# Nanobody recognition of ATP synthase subunit epsilon

The target is the epsilon subunit of a bacterial F0F1 ATP synthase.

Target sequence: MSHAKAANLHLTFSTPAGSVFDDRVEAVFCKALDGHMALYKGHAPLLSVLSKGLLRLMLPGKDEPVIYETHEGILSVRPHKVKIFSTHAVLFDEDTVTDPHPSTYVW

Starting nanobody, numbered sequentially along the chain: QVQLVESGGGLVQAGGSLRLSCAASGYTDGIDYMGWFRQAPGKEREGVAAMFLDDGITLYADSVKGRFTISRDKGKNTVYLQMDSLKPEDTATYYCAADYDDPSGSQKYQWGQGTQVTVSS

In silico complex, binder last:
Amino acid sequence: MSHAKAANLHLTFSTPAGSVFDDRVEAVFCKALDGHMALYKGHAPLLSVLSKGLLRLMLPGKDEPVIYETHEGILSVRPHKVKIFSTHAVLFDEDTVTDPHPSTYVW
Amino acid sequence: QVQLVESGGGLVQAGGSLRLSCAASGYTDGIDYMGWFRQAPGKEREGVAAMFLDDGITLYADSVKGRFTISRDKGKNTVYLQMDSLKPEDTATYYCAADYDDPSGSQKYQWGQGTQVTVSS
Repeated sequence: MSHAKAANLHLTFSTPAGSVFDDRVEAVFCKALDGHMALYKGHAPLLSVLSKGLLRLMLPGKDEPVIYETHEGILSVRPHKVKIFSTHAVLFDEDTVTDPHPSTYVW
Repeated sequence: QVQLVESGGGLVQAGGSLRLSCAASGYTDGIDYMGWFRQAPGKEREGVAAMFLDDGITLYADSVKGRFTISRDKGKNTVYLQMDSLKPEDTATYYCAADYDDPSGSQKYQWGQGTQVTVSS
């Protein structure tokens, strides 16, 4: 039993290998072509390039974000749904993967 | 299931034009956007252009703005990539892609087989 109201934004995130994330979020932080973006529910429709970098997901009821390293991709934004496709995703752990070469990725 | 079939690739001289087509078939009701990626030898696949099928909002990579145009047939799930003022650096395999939700609501990302574009200098 869950209330859609609790986190009224859904994120789906996929790579060629399959689904990486498919759940409710409070916010998505990413790097798009024009700079860094923060996406909350209610954002107007947007289609943009996702830039290589960090994707931060703020989950309902959690203090710490879930972070992925991604390659370039496509960011599709609707008021209640964000869809991300990237050619590569690796879960990023800031405590164990501190990297002057943040290139842990698989295609 | 969505199937994507690309066509229109070929060899062209620099400064020339090509038009790529991508026809989607099968379960097309859930398609959110269609678009184009390209991959040159030794490089990662990169986005080129994309379009929301419902309202026609478009996206272009900076390297192709003003030269490439994505369009679609109204009422059909076919998108086109008009490529003008082609440069040797546009040489790549071009892949059509569709982001869709299947009947269960799961996001799917479908690729075509790719079509080769070669631009001679």

All structures and binding effects here are model predictions, and experiments might show otherwise.

## p.Ala50His

The starting nanobody is the first baseline. Its Ala50, in CDR2, rests against target Leu47. For the p.Ala50His variant, the predicted strength of binding shrinks. No reliable bound arrangement emerges, perhaps because a bulky, polar ring fits poorly beside the leucine. The change is dropped.

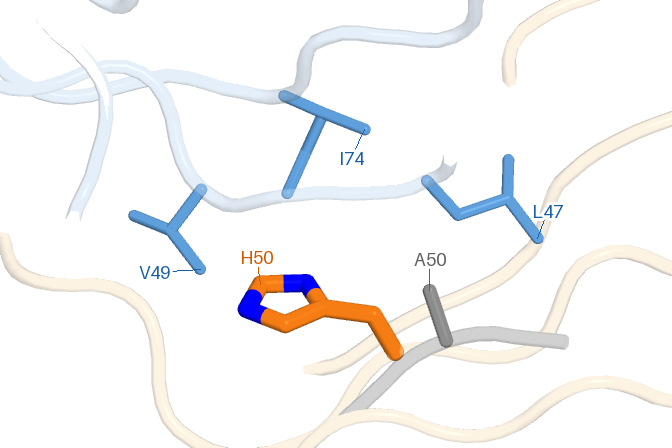
The p.Ala50His site near target Leu47, Val49 and Ile74, with the old side chain gray, the new one orange and target residues blue. Throughout, dashed lines are the polar contacts of just the one model drawn; some don't hold up in repeat predictions, and the text doesn't count them.

## p.Asp32Glu + p.Asp54Ser

Binder Asp32, in CDR1, hydrogen-bonds to target Ser76 and forms salt bridges with Arg78 and Lys83. Binder Asp54, in CDR2, also pairs with Arg78. Together, the changes seem to diminish predicted affinity, and neither is kept. The docking becomes uncertain. Glutamate moves one charge outward and serine removes the other, so either could disturb the pairing.

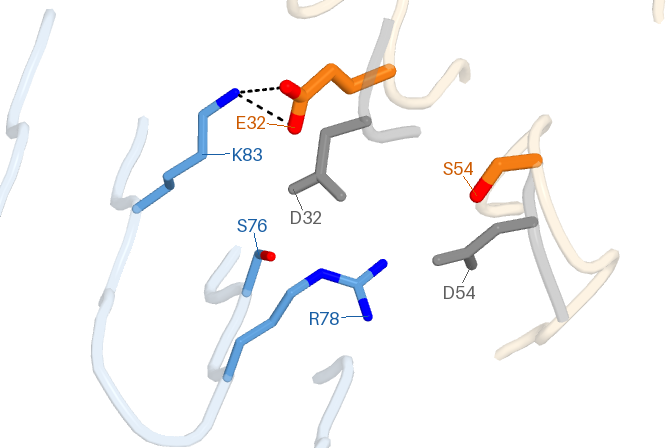
The p.Asp32Glu + p.Asp54Ser sites, with target Ser76, Arg78 and Lys83.

## p.Asp32Glu

Here only binder Asp32 changes, at its station among target Ser76, Arg78 and Lys83. Against the baseline, p.Asp32Glu is predicted to make a poorer binder, and it is discarded. Its placement is again unresolved. Since the charge is conserved, the reach of the side chain probably matters: one extra methylene may carry the carboxylate past its partners.

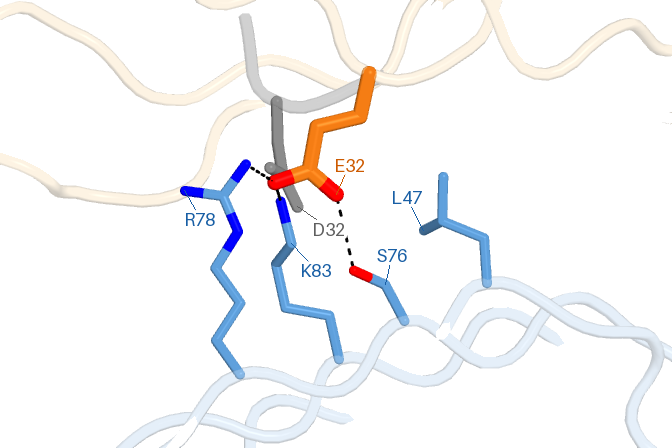
The p.Asp32Glu site, with target Leu47, Ser76, Arg78 and Lys83.

## p.Phe52Pro + p.Gln107Leu

Binder Phe52, in CDR2, lies against target Leu46, Leu47, Ser76 and Arg78. Binder Gln107, in CDR3, hydrogen-bonds to target Thr12 and Ser14. For this variant, computed binding weakens, and the baseline stands. The model finds no convincing complex. Proline shortens the side chain and constrains the backbone, while leucine cannot make glutamine's hydrogen bonds; either may be responsible.

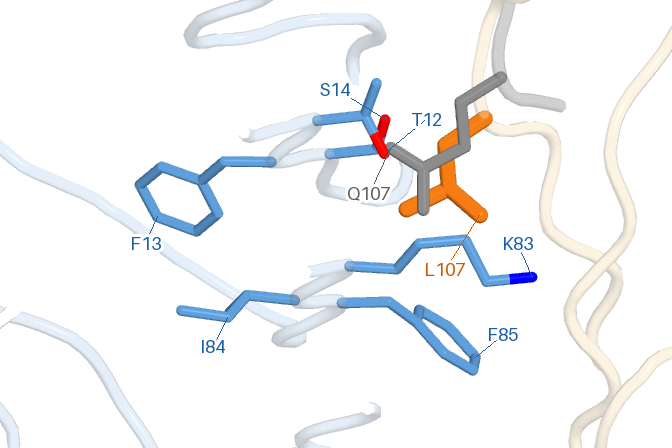
The p.Gln107Leu site, with target residues including Thr12, Ser14 and Phe85.

## p.Asp101Leu + p.Tyr109Arg

In the binder's CDR3, Asp101 forms salt bridges with target Lys81 and Lys83, and Tyr109 leans on target Phe85. The pair seems to diminish predicted affinity sharply and is set aside. No dependable structure results. Removing an acid and adding a base near a lysine-rich surface is plausibly unfavorable, as is losing the aromatic contact.

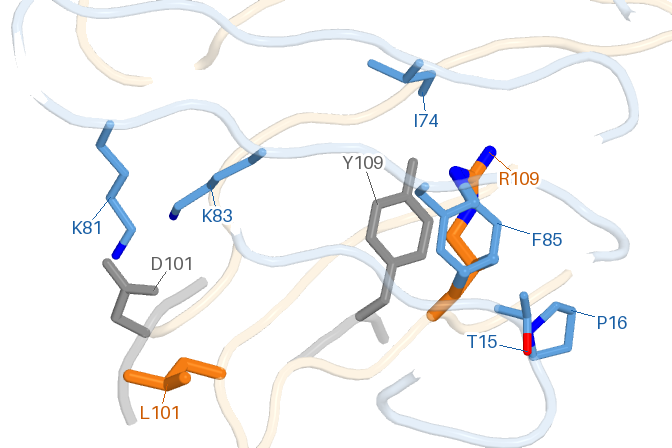
The p.Asp101Leu + p.Tyr109Arg sites, with target residues including Lys81, Lys83 and Phe85.

## p.Asp54Tyr

Binder Asp54 offers its carboxylate to target Arg78. Relative to the baseline, p.Asp54Tyr is predicted to give a weaker binder, so aspartate stays. The variant has no well-defined position on the target. An aromatic ring can stack against arginine, but here it apparently cannot stand in for a compact, charged partner.

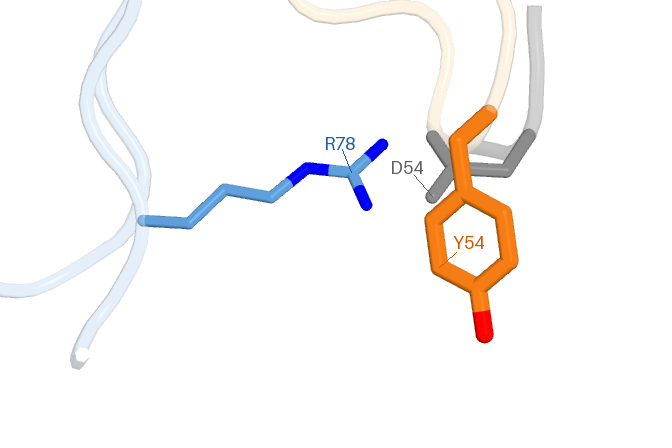
The p.Asp54Tyr site, with target Arg78.

## p.Met51Leu + p.Leu59Lys

Both positions are in the binder's CDR2: Met51 only grazes target Leu47, whereas Leu59 sits against Leu47, Ser48 and Val49. For this variant, the predicted strength of binding falls steeply, and both changes are rejected. The complex cannot be modelled reliably. A charge on a largely nonpolar patch is a plausible cause, although p.Met51Leu may contribute.

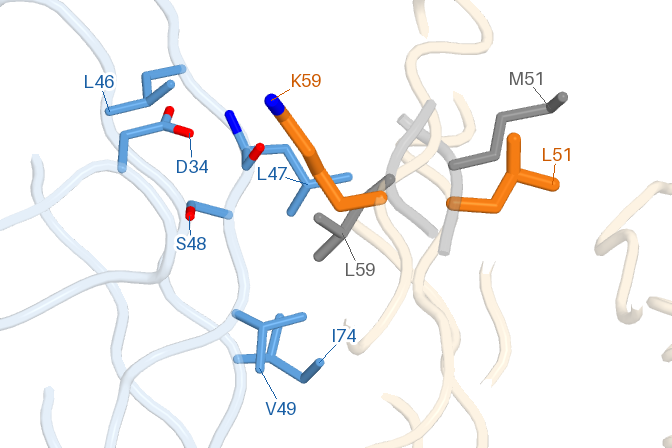
The p.Met51Leu + p.Leu59Lys sites, with target residues including Leu47, Ser48 and Val49.

## p.Asp101Ser

Binder Asp101, the CDR3 partner of target Lys81 and Lys83, now changes alone. The serine seems to lower predicted affinity and is not retained. The binding geometry is left in doubt. Serine is small and polar but neutral, which suggests that these lysines favor a negative charge.

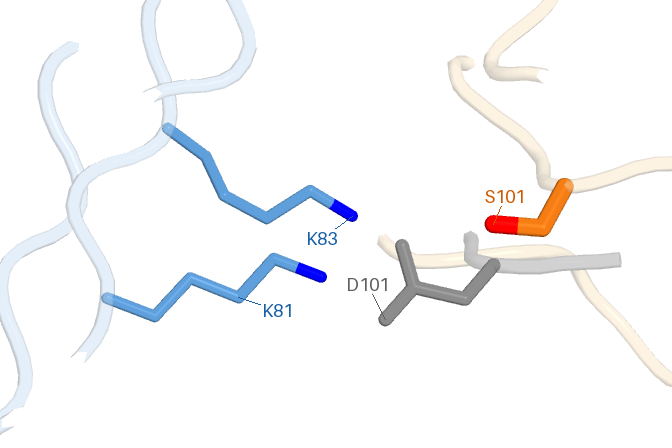
The p.Asp101Ser site, with target Lys81 and Lys83.

## p.Leu59Gln

Binder Leu59 covers the target strand from Leu47 to Val49. Compared with the baseline, p.Leu59Gln is predicted to bind less well, and leucine remains. No trustworthy docking is found. Even a neutral polar group appears unwelcome, which, taken with the lysine variant, points to a need for hydrophobic packing.

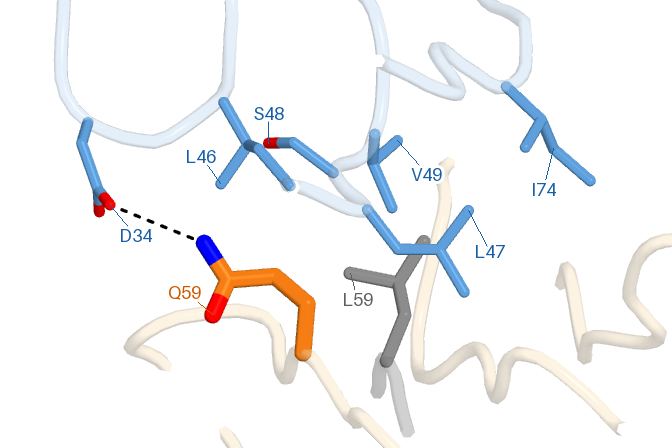
The p.Leu59Gln site, with target residues including Leu47, Ser48 and Val49.

## p.Tyr33Asp + p.Phe52Gln

Binder Tyr33, in CDR1, contacts target Leu47, Ile74 and Ser76, while binder Phe52 contacts Leu46, Leu47, Ser76 and Arg78. For this variant, the predicted strength of binding grows, and it becomes the baseline.

The nanobody shifts on the target. Its Asp33 hydrogen-bonds to Ser76 and forms a salt bridge with Arg78. Its Gln52 hydrogen-bonds to Ser76 and to the backbone of Leu46 and Val77, while still lying against Leu47 and Arg78. Binder Asp32 trades its salt bridge with Arg78 for a backbone hydrogen bond and gains an ion pair with target Lys81, and binder Ala50 eases away from Leu47. The polar network probably suits this site better than the rings do, though neither change can be credited alone.

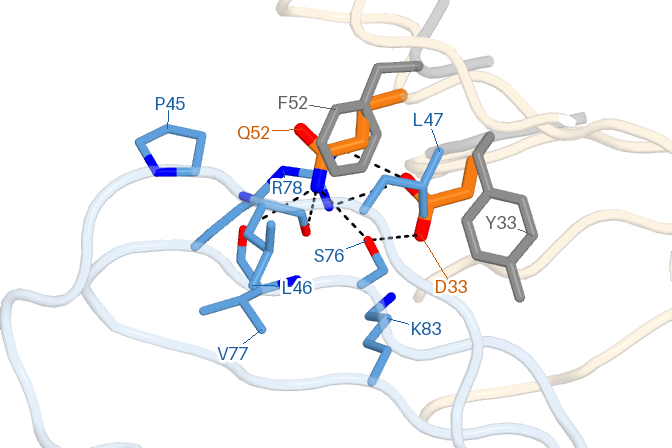
The p.Tyr33Asp + p.Phe52Gln sites, with target residues including Leu46, Leu47, Ser76, Val77 and Arg78.

## p.Ile57Met

Binder Ile57, in CDR2, rests on Pro45 in a target loop. Methionine seems to diminish predicted affinity greatly and is not adopted. The variant lacks a credible bound structure. Both residues are hydrophobic, so shape may be the issue: a flexible, unbranched chain could fit the proline less snugly than isoleucine.

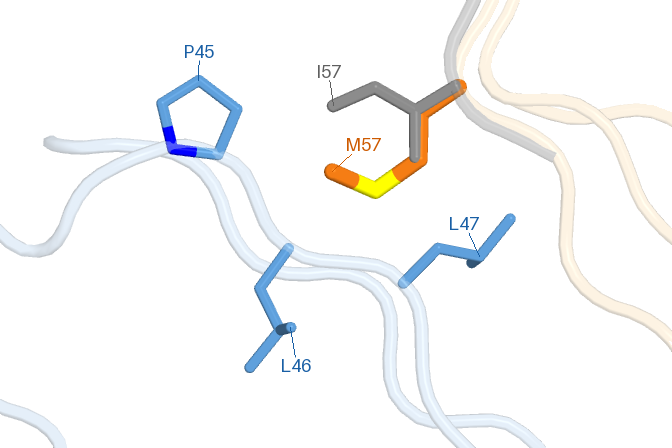
The p.Ile57Met variant laid onto the earlier design's pose, with target Pro45, Leu46 and Leu47.

## p.Lys108Pro + p.Tyr109Leu

In the binder's CDR3, Lys108 has no lasting contact with the target, and Tyr109 now touches target Ser14 and Phe85. Against the baseline, the pair is predicted to make a better binder, and both changes are carried forward.

Leu109 keeps the Phe85 contact, and Pro108 makes no stable contact. Binder Asp32 and Gln107 lose their packing against target Lys83 and Thr12, respectively. The contacts therefore do not explain the gain. Proline may stiffen the loop, or losing a positive charge may help near a basic surface.

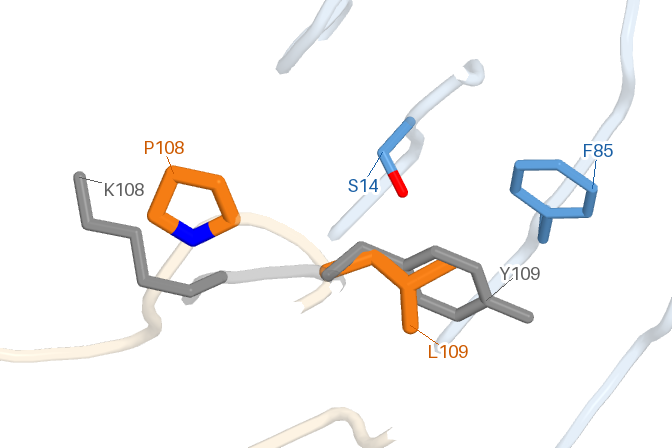
The p.Lys108Pro + p.Tyr109Leu sites, with target Ser14 and Phe85.

## p.Met51Ile + p.Asp54Thr

Binder Met51 brushes target Leu47, and binder Asp54 retains its salt bridge with Arg78. For this variant, computed binding weakens markedly, and the baseline is unchanged. Ile51 remains marginal to the interface, while Thr54 makes only a hydrogen bond to Arg78. The lost charge is a likely cause, in line with the serine and tyrosine variants, but an effect of isoleucine cannot be excluded.

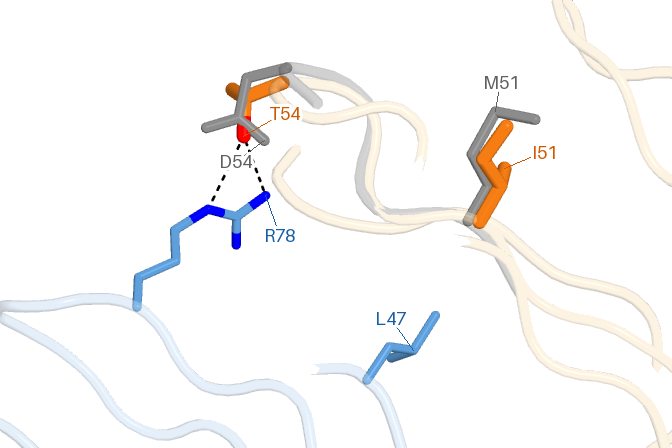
The p.Met51Ile + p.Asp54Thr sites, with target Leu47 and Arg78.

## p.Asp55Glu + p.Tyr100His

Binder Asp55, in CDR2, just reaches target Pro45, and binder Tyr100, in CDR3, skims target Lys83. The changes seem to leave predicted affinity about intact and are not kept. Glu55 settles against Pro45, and His100 stays peripheral. Lys83 gains a salt bridge with binder Asp33 but loses the one with Asp101, so the effects may roughly cancel.

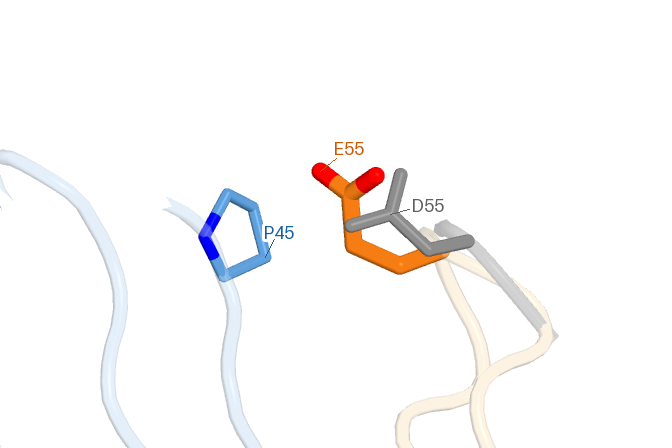
The p.Asp55Glu site, with target Pro45.

## p.Asp55Asn

Binder Asp55, in glancing contact with target Pro45, is changed to its amide. Against the baseline, p.Asp55Asn is predicted to yield a stronger binder, and it becomes the new baseline. Asn55 touches Pro45 just as lightly, so the contacts offer no explanation. Removing an unpaired charge beside binder Asp54 may ease repulsion within the loop.

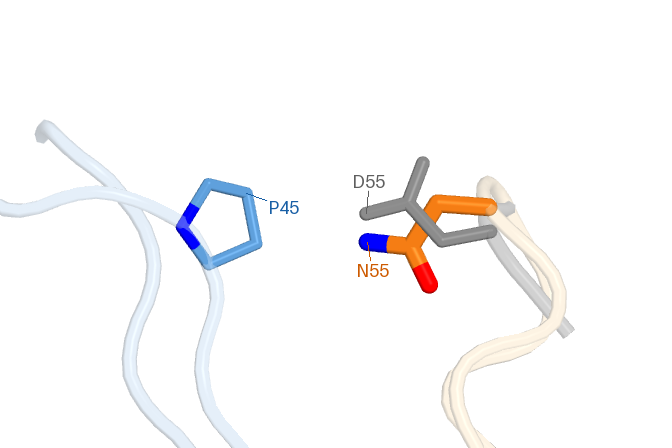
The p.Asp55Asn site, with target Pro45.

## p.Ala50Val + p.Gln107Phe

Binder Ala50 now scarcely meets target Leu47, and binder Gln107 has no persistent partner. For this variant, the predicted strength of binding holds roughly steady, and the baseline is retained.

Val50 packs against Leu47, and Phe107 grazes target Ser14. Elsewhere, binder Phe37 loses contact with target Phe85, Asp99 its packing on target Lys83, and Ser106 its hydrogen bond to target Thr12. Position 50 apparently has room for a small nonpolar group, but these losses may offset any benefit.

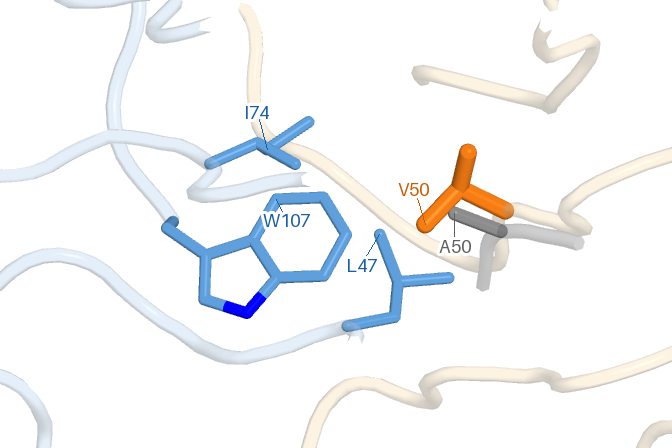
The p.Ala50Val site, with target Leu47, Ile74 and Trp107.

## p.Asp32Gln + p.Asp99Phe

Binder Asp32 pairs with target Lys81 and Lys83 and makes a backbone hydrogen bond to Arg78. Binder Asp99, in CDR3, lies against Lys83 and forms a salt bridge with it. The changes seem to reduce predicted affinity and are rejected.

Gln32 keeps only the backbone bond, while Phe99 contacts target Lys83, Ile84 and Phe85. Binder Glu44 and Pro108 gain packing against target Thr87 and Thr12, respectively, and binder Ser106 loses its hold on Thr12. The added packing probably cannot repay the lost salt bridges.

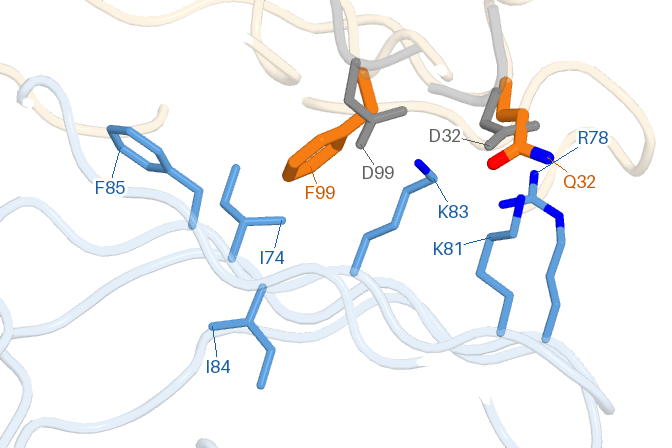
The p.Asp32Gln + p.Asp99Phe sites, with target residues including Arg78, Lys81, Lys83 and Phe85.

## The resulting nanobody

The best design carries p.Tyr33Asp + p.Phe52Gln + p.Asp55Asn + p.Lys108Pro + p.Tyr109Leu. It is predicted to bind far better than the starting nanobody, with a confidently modelled interface.

Final sequence: QVQLVESGGGLVQAGGSLRLSCAASGYTDGIDDMGWFRQAPGKEREGVAAMQLDNGITLYADSVKGRFTISRDKGKNTVYLQMDSLKPEDTATYYCAADYDDPSGSQPLQWGQGTQVTVSS

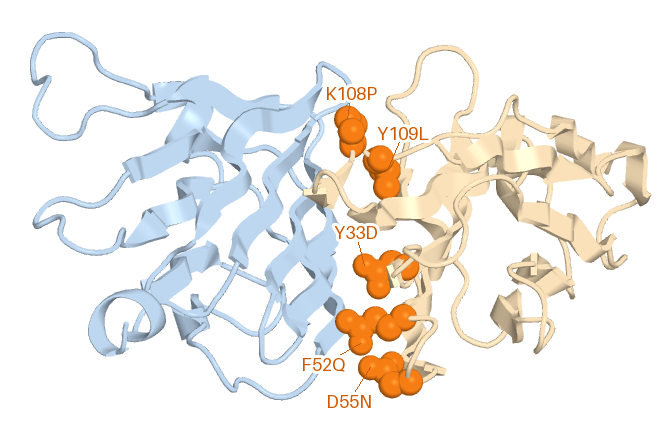
The whole final complex, with the target pale blue, the binder pale orange and the side chains that differ from the start as orange spheres.

## What the target favors

The predictions favor short acidic side chains facing the target's basic residues. Binder Asp33 and Asp54 pair with Arg78, Asp32 and Asp101 with Lys81 and Lys83, and Asp99 with Lys83. Nearby, binder Gln52, introduced together with Asp33, hydrogen-bonds to target Ser76 and the main chain of Leu46 and Val77.

Around this polar core, they favor well-fitted nonpolar groups: binder Ile57 on target Pro45, Leu59 on the Leu47 to Val49 strand, and Leu109 with framework residues Phe37 and Trp111 on target Phe85. At the margins, binder Glu44 and Ser106 hydrogen-bond to target Thr87 and Thr12, respectively. Asn55 and the pairing of Pro108 with Leu109 are also preferred, for reasons the contacts leave open.

The predictions argue against neutralizing the acids that meet Arg78, Lys81 and Lys83, or placing a polar residue at binder position 59. In the backgrounds tested, they also disfavor a bulky polar ring at position 50, and even the conservative substitutions of glutamate at 32 and methionine at 57.